Engineer: The target is a flavin reductase like domain-containing protein from Sordariomycetes: MRLLANPVVVCTSTHGGVPRALTMSSFTSLTLAPTPLVTFNVATPSRTLDAIAASGEFNIHILAGDAAGAAVADHFTRGNLDGVFKGLVTLNEGVDRAPVLGGEGVLRVLRCKVLEDGPAGGLVRVRDHVIVVGEVIEMMPGKKAEEFGLAYADRRYRQVGDVIAKD

The starting design is an 84-residue minibinder: SYAELEARADRLSSFEFDQVMDGLQFFQNERGAAVSAGPFDKKARKQFMKDFKKNYAREFADNSPEVQNLTVDYAQFLDDLMDG

A model of the two together, with the target as the first chain:
């Protein structure tokens, strides 16, 4: 799995006015129609997962494929440490909603709701992991245009390279 | 059913659990690639599931039948959930 390239995103949520965040590399877009769906896996226990389950909402931050994006990703890898949101630029405060991170390292933000359909809803338990399935409600623009998202492989943050010529 | 999937997963060894999670990650990655490759309409989704089951069986042939079947059943449950 070390050689597999994965996108790196930051997921934010909130519960009882307390913001939560987690960097993850299992994020995938599952469908674009009729409604965009996304999925990712979270090991339990997780305070971010608890917030997602309680509030039913989360934001996915597509990160820039550069040092700024990597800094955002790295900031949230250590979990929900005290003051982890202190001094960060947010586009909406988390009083009523999951935080929306601003700043140079964020390309796009997907505002999501946990899927409510089916017997499990969008929280599918597999022993001590939960597969989250969410519905994209809104896509908010980021600060940078025409840049590819941050990748991760071989235990390093990676930039998406040039187009590979078929000829 | 979902309750049956949970019960089967709860009975796994740690090794079998890791194998199921690896297979589900493979499912998620393959589906994401298919969505990114072009229109992912009802026909494409059906073809994807058919291809996934073949590819998974080939790539994870060393997994026991129990692990393989549980992984495929979870993948099918997720695909059904996302069918809307």

Where do they meet?

Analyst: The structures and binding effects here are all computed predictions, not measurements. The site is mostly strands, where the target's Leu37, Val124, Val126, Ile131 and Val133 offer a hydrophobic surface to binder helices 2 and 4. Helix 1 and the following loop hold the target's Arg125 and Arg127, while helix 2 also reaches its polar Thr39 and Asn41.

Engineer: With the start as the working design, what does L24V/R31Y/L78Q do?

Analyst: The modelled interface deteriorates sharply. Binder Leu24 originally rests on target Val126, Leu78 covers Val124 and Ile131, and Arg31 is peripheral. The variant cannot be placed reliably, so its contacts are unknown, but polar glutamine probably suits that hydrophobic patch poorly.

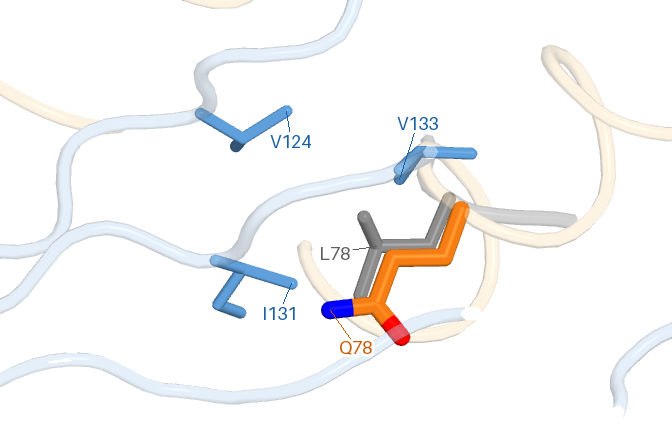
L78Q is overlaid on the earlier pose near target Val124, Ile131 and Val133, with the old side chain gray, the new one orange and target residues blue. Each close-up shows one of several predicted models, with close polar atoms joined by dashes; the discussion ignores those that don't recur across predictions.

Engineer: What about F17Y/Y74E?

Analyst: The calculation strongly disfavors it, leaving no dependable pose. Binder Phe17 lies along target Val126 through His129, while Tyr74 covers target Val124 and Val126 and hydrogen-bonds to Arg125's backbone. Glutamate might bury a charge there, though the added hydroxyl at 17 could also matter.

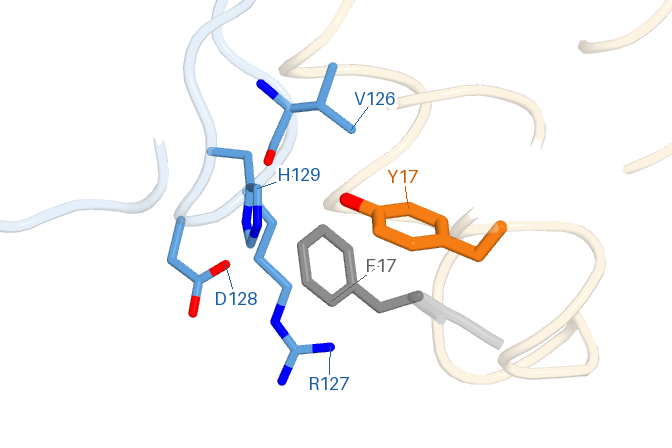
F17Y is overlaid on the earlier pose beside target Val126 through His129.

Engineer: And E6Y/D10W?

Analyst: It is heavily disfavored, with no settled placement. Glu6 and Asp10 on binder helix 1 both form salt bridges with target Arg125. Aromatic rings cannot supply that negative charge, a likely reason for the loss.

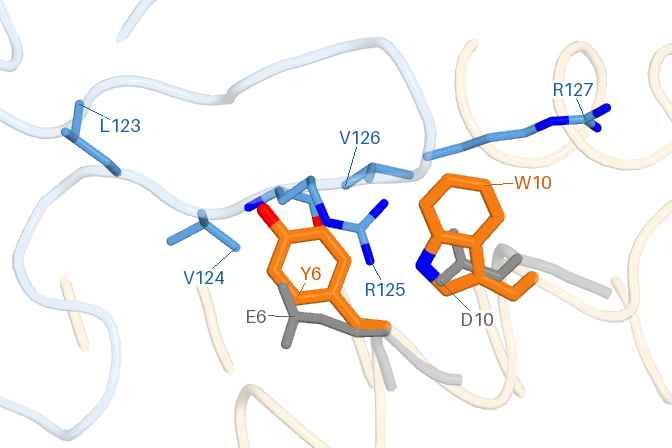
E6Y/D10W is overlaid on the earlier pose around target Arg125.

Engineer: How does F17Y/L78F/L81S fare?

Analyst: The modelled interface deteriorates badly, and the pose becomes uncertain. On binder helix 4, Leu81 contacts target Leu115 and Val133. Serine may leave them uncovered, while the larger side chains at 17 and 78 may crowd their neighbors.

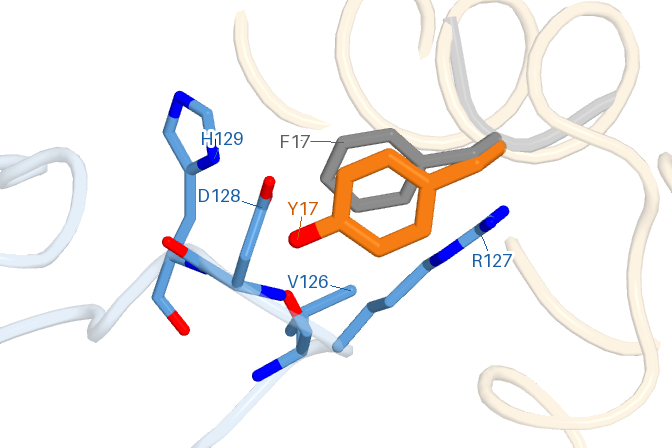
F17Y appears on the earlier pose with target Val126, Arg127, Asp128 and His129.

Engineer: What happens with S14Q/F40W/Y74L?

Analyst: It is strongly disfavored, and its contacts are unresolved. Binder Ser14 and Phe40 only graze target Arg127 and Leu30, respectively. Leucine at 74 gives up a ring over the target's valines, but no edit is isolated.

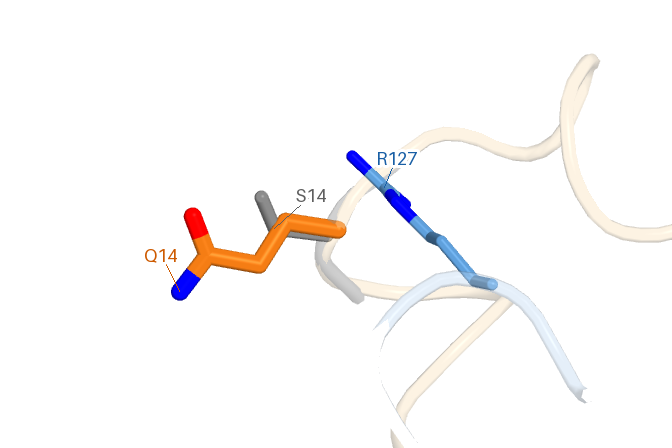
S14Q is overlaid on the earlier pose beside target Arg127.

Engineer: And D83F alone?

Analyst: The modelled interface deteriorates greatly, losing any reliable pose. Asp83, near the end of binder helix 4, has no lasting target contact, so the contacts do not explain this.

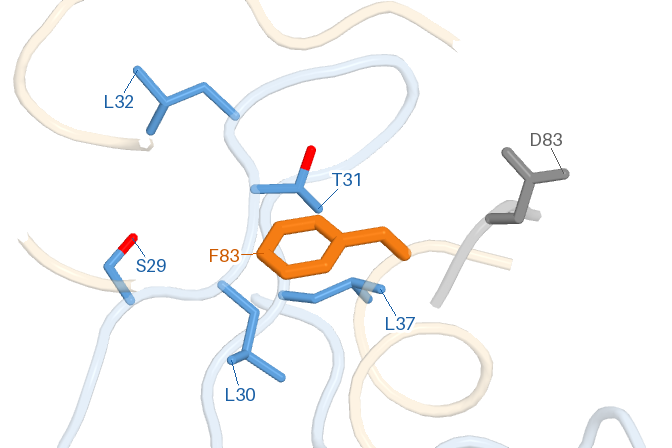
D83F is overlaid on the earlier pose near target Leu30, Leu32 and Leu37.

Engineer: What does L12V/Q28R/Y74M give?

Analyst: A heavily disfavored variant with no clear placement. Binder Gln28 hydrogen-bonds to target Thr39 and Asn41, where a longer, charged arginine may fit poorly. The other edits remove the ring at 74 and alter Leu12, whose backbone bonds to target Arg127.

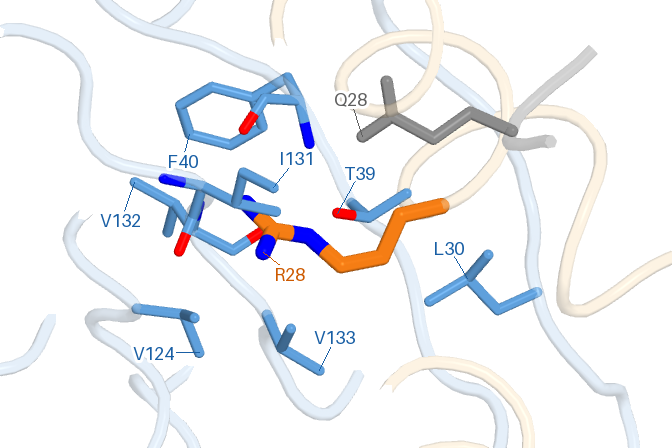
Q28R is overlaid on the earlier pose near target Leu30, Thr39 and Ile131.

Engineer: How about S13Q/Q28Y/M82V?

Analyst: The calculation disfavors it by a wide margin and leaves the pose unresolved. Tyrosine may disrupt binder Gln28's hydrogen bonds, and valine may lack Met82's reach to target Leu37 and Val133. Binder Ser13 has a backbone hydrogen bond with target Arg127, making that edit harder to interpret.

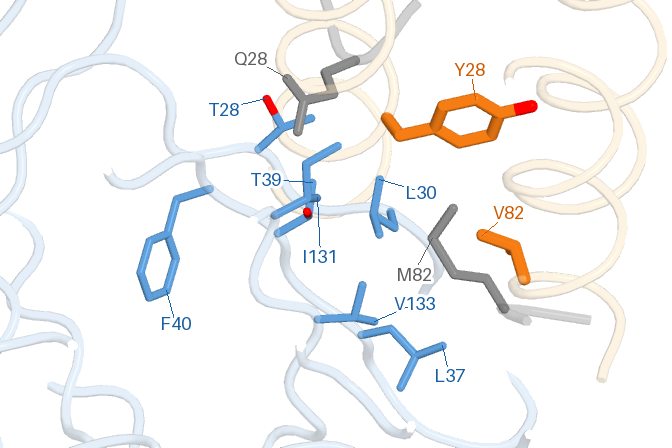
Q28Y/M82V is overlaid on the earlier pose near target Leu37, Thr39 and Val133.

Engineer: And E6Y/Y74F/L81F?

Analyst: The modelled interface deteriorates severely, with no trustworthy new contacts. The binder gives up an acid paired with target Arg125 and the hydroxyl at 74, and adds bulk beside target Leu115 and Val133. Their separate effects are unknown.

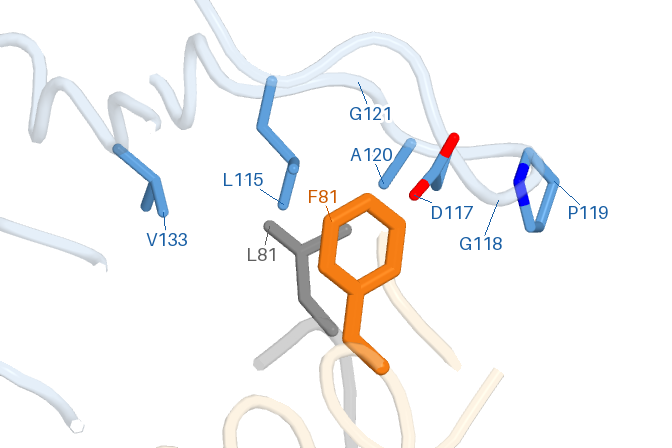
L81F is shown with target Leu115, Pro119 and Val133.

Engineer: What comes of L12W/S13D/F17Y?

Analyst: It is strongly disfavored and cannot be positioned with confidence. Binder Leu12 and Ser13 hold target Arg127 through backbone hydrogen bonds, with Phe17 alongside. Added bulk and charge might distort this loop.

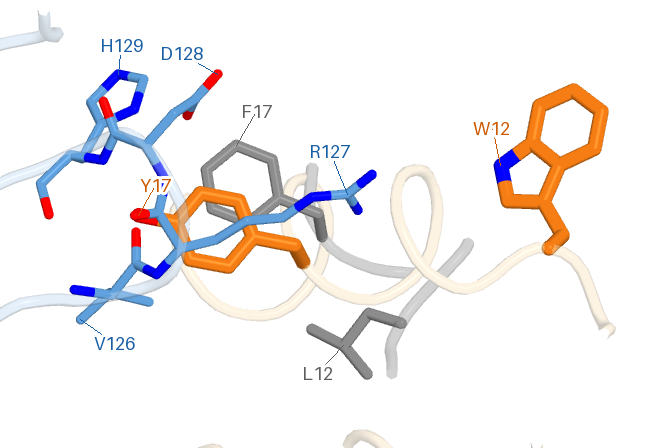
L12W/F17Y is overlaid on the earlier pose beside target Val126 through His129.

Engineer: How does G32S/D83F compare?

Analyst: The modelled interface improves, and this replaces the start as the working design. Binder Gly32 only brushes target Thr28 and Ser29, whereas Ser32 hydrogen-bonds to Ser29's backbone. Binder Tyr2 also gains target Pro119, while Phe83 has no consistent partner. Since D83F alone is disfavored, serine appears to make the difference, perhaps by anchoring helix 2.

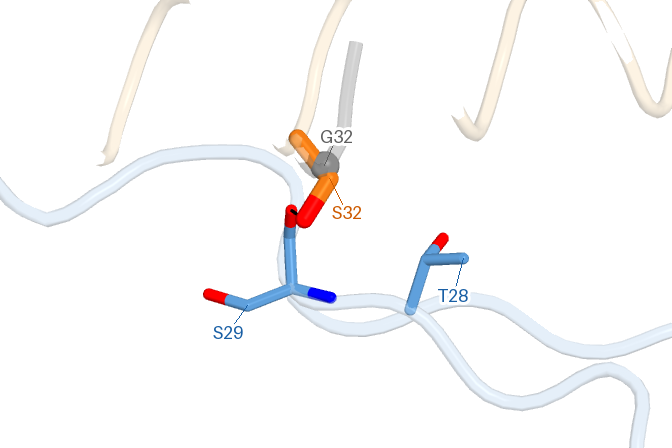
G32S is shown with target Thr28 and Ser29.

Engineer: From there, what does V20Y/N29H/R45Y do?

Analyst: The calculation strongly disfavors it and yields no reliable pose. Binder Val20 skims target Val126, Asn29 skims target Asn6 and Thr28, and Arg45 makes no steady contact. Crowding is possible, but such faint contacts explain little.

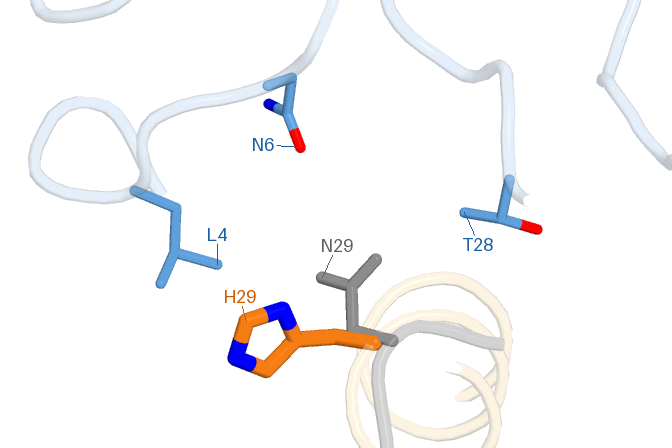
N29H is overlaid on the earlier pose near target Leu4, Asn6 and Thr28.

Engineer: And F17I alone?

Analyst: The modelled interface improves greatly, so the edit joins the working design. Phe17 touches target Val126, Arg127 and His129, while Ile17 keeps only Arg127. Binder Ser14 gains a hydrogen bond to that arginine as Ser13 loses its own, and Gln25 now contacts target Ser26 and bonds to its backbone. The smaller side chain may let helix 2 settle more favorably.

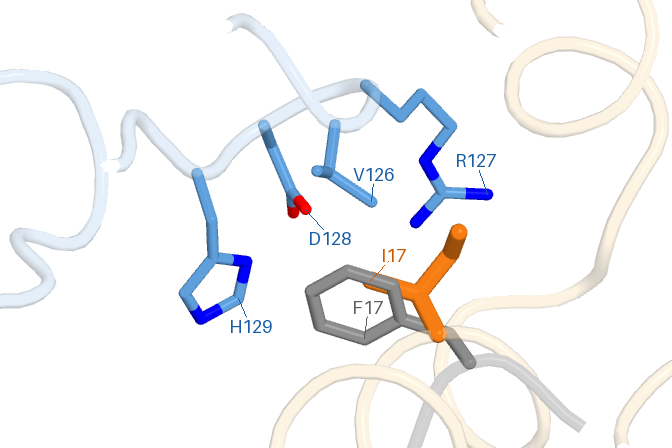
F17I is shown with target Val126 through His129.

Engineer: What about I17K/L81Y?

Analyst: It is heavily disfavored, and its placement is unclear. Lysine would put positive charge where binder Ile17 meets target Arg127, suggesting repulsion. Tyrosine may also be too large for Leu81's place against target Leu115 and Val133.

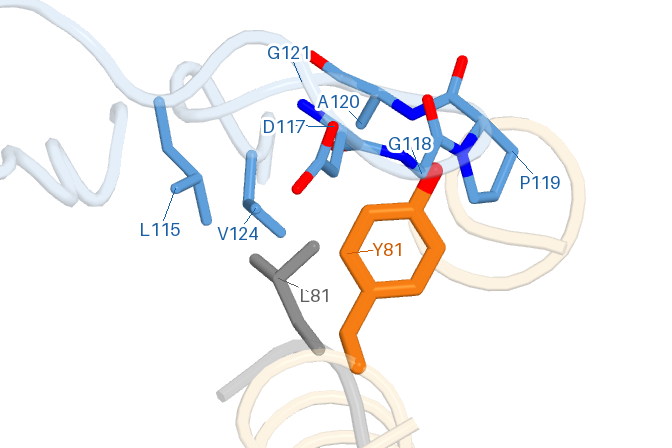
L81Y is overlaid on the earlier pose near target Leu115, Pro119 and Val124.

Engineer: How does S13W/Y74W do?

Analyst: The modelled interface deteriorates. Binder position 13 still just grazes target Arg127. Trp74 keeps target Val124 and Val126 but loses the bond to Arg125's backbone. Binder Ala9, Val35 and Leu78 lose target Val126, Leu30 and Val124, respectively, suggesting that added bulk shifts the fit.

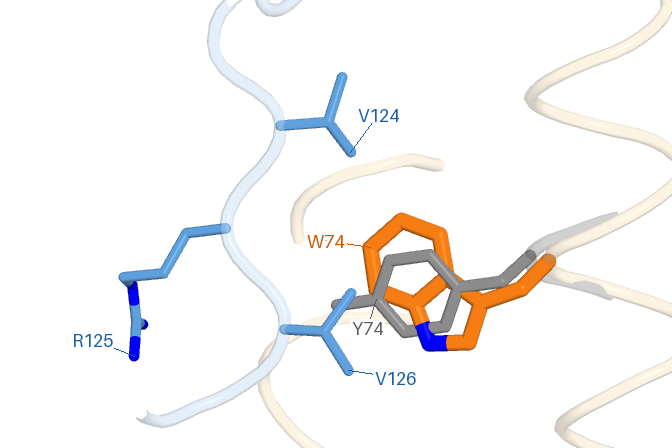
Y74W is shown with target Val124, Arg125 and Val126.

Engineer: And R31A/A37K/Y74F?

Analyst: The calculation favors it, and all three edits enter the working design. Phe74 keeps both target valines without the backbone bond, so that bond appears dispensable here. Binder position 31 remains marginal, and 37 has no steady contact. Binder Met21, Gln28 and Phe40 gain target Ile131, Thr28 and Leu32, respectively, while Leu78 loses Val124. No single edit can take the credit.

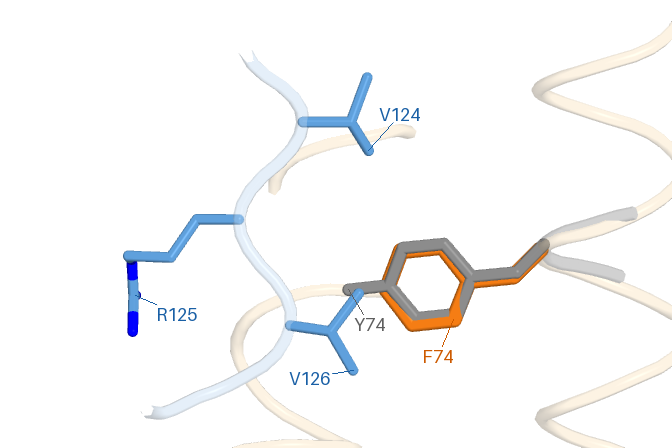
Y74F is shown with target Val124, Arg125 and Val126.

Engineer: What does M21E/M82I do?

Analyst: The modelled interface deteriorates, so the working design stands. Binder Met21 spans target Asn41, Val126, His129 and Ile131, whereas Glu21 keeps only His129, adding a hydrogen bond. Ile82 retains target Leu30 and Leu37 but loses Val133. Binder Gln25 also loses bonds to target Ser26 and Asn41, and Phe40 leaves target Leu32. Methionine's flexible, nonpolar reach may matter at either position.

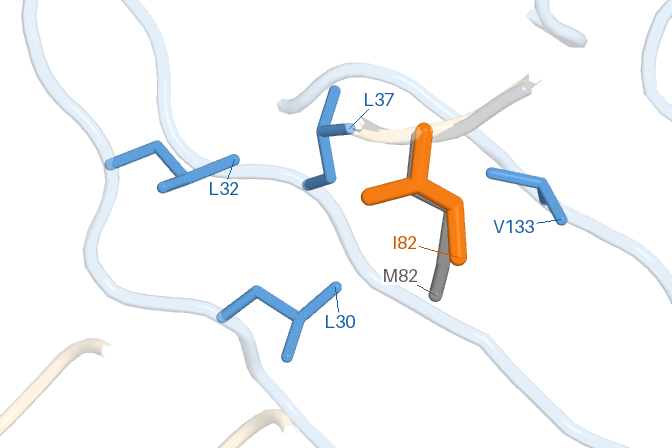
M82I is shown with target Leu30, Leu32, Leu37 and Val133.

Engineer: Which design ranks best overall?

Analyst: The one carrying F17I/R31A/G32S/A37K/Y74F/D83F, whose confidently predicted interface is strongly favored over the start: SYAELEARADRLSSFEIDQVMDGLQFFQNEASAAVSKGPFDKKARKQFMKDFKKNYAREFADNSPEVQNLTVDFAQFLDDLMFG

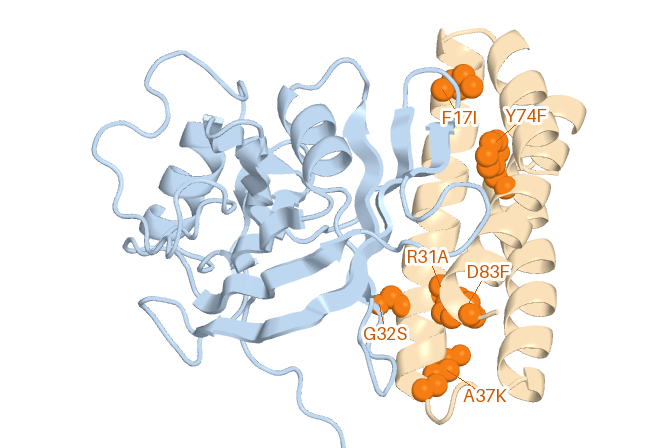
The final complex shows the target in pale blue and the binder in pale orange, with changed side chains as orange spheres.

Engineer: What does this target want from a binder?

Analyst: The predictions favor a hydrophobic center with polar anchors. Binder Met21, Phe74, Phe77 and Leu78 together cover target Val124, Val126 and Ile131, while Leu81, Met82 and Phe83 extend that cover toward target Leu115, Leu37 and Leu32. Acids at binder positions 6 and 10 pair with target Arg125, and Leu12's backbone, Ser14 and a compact, nonpolar Ile17 hold target Arg127. On helix 2, Gln25, Gln28, Asn29 and Ser32 supply hydrogen bonds to the target's Ser26, Thr28, Ser29, Thr39 and Asn41.

The calculation disfavors variants that remove those acids, put polar or charged groups in the hydrophobic center, place lysine at 17, or enlarge positions 28, 74 or 81. Most of those edits come in combinations, so each warning is an inference.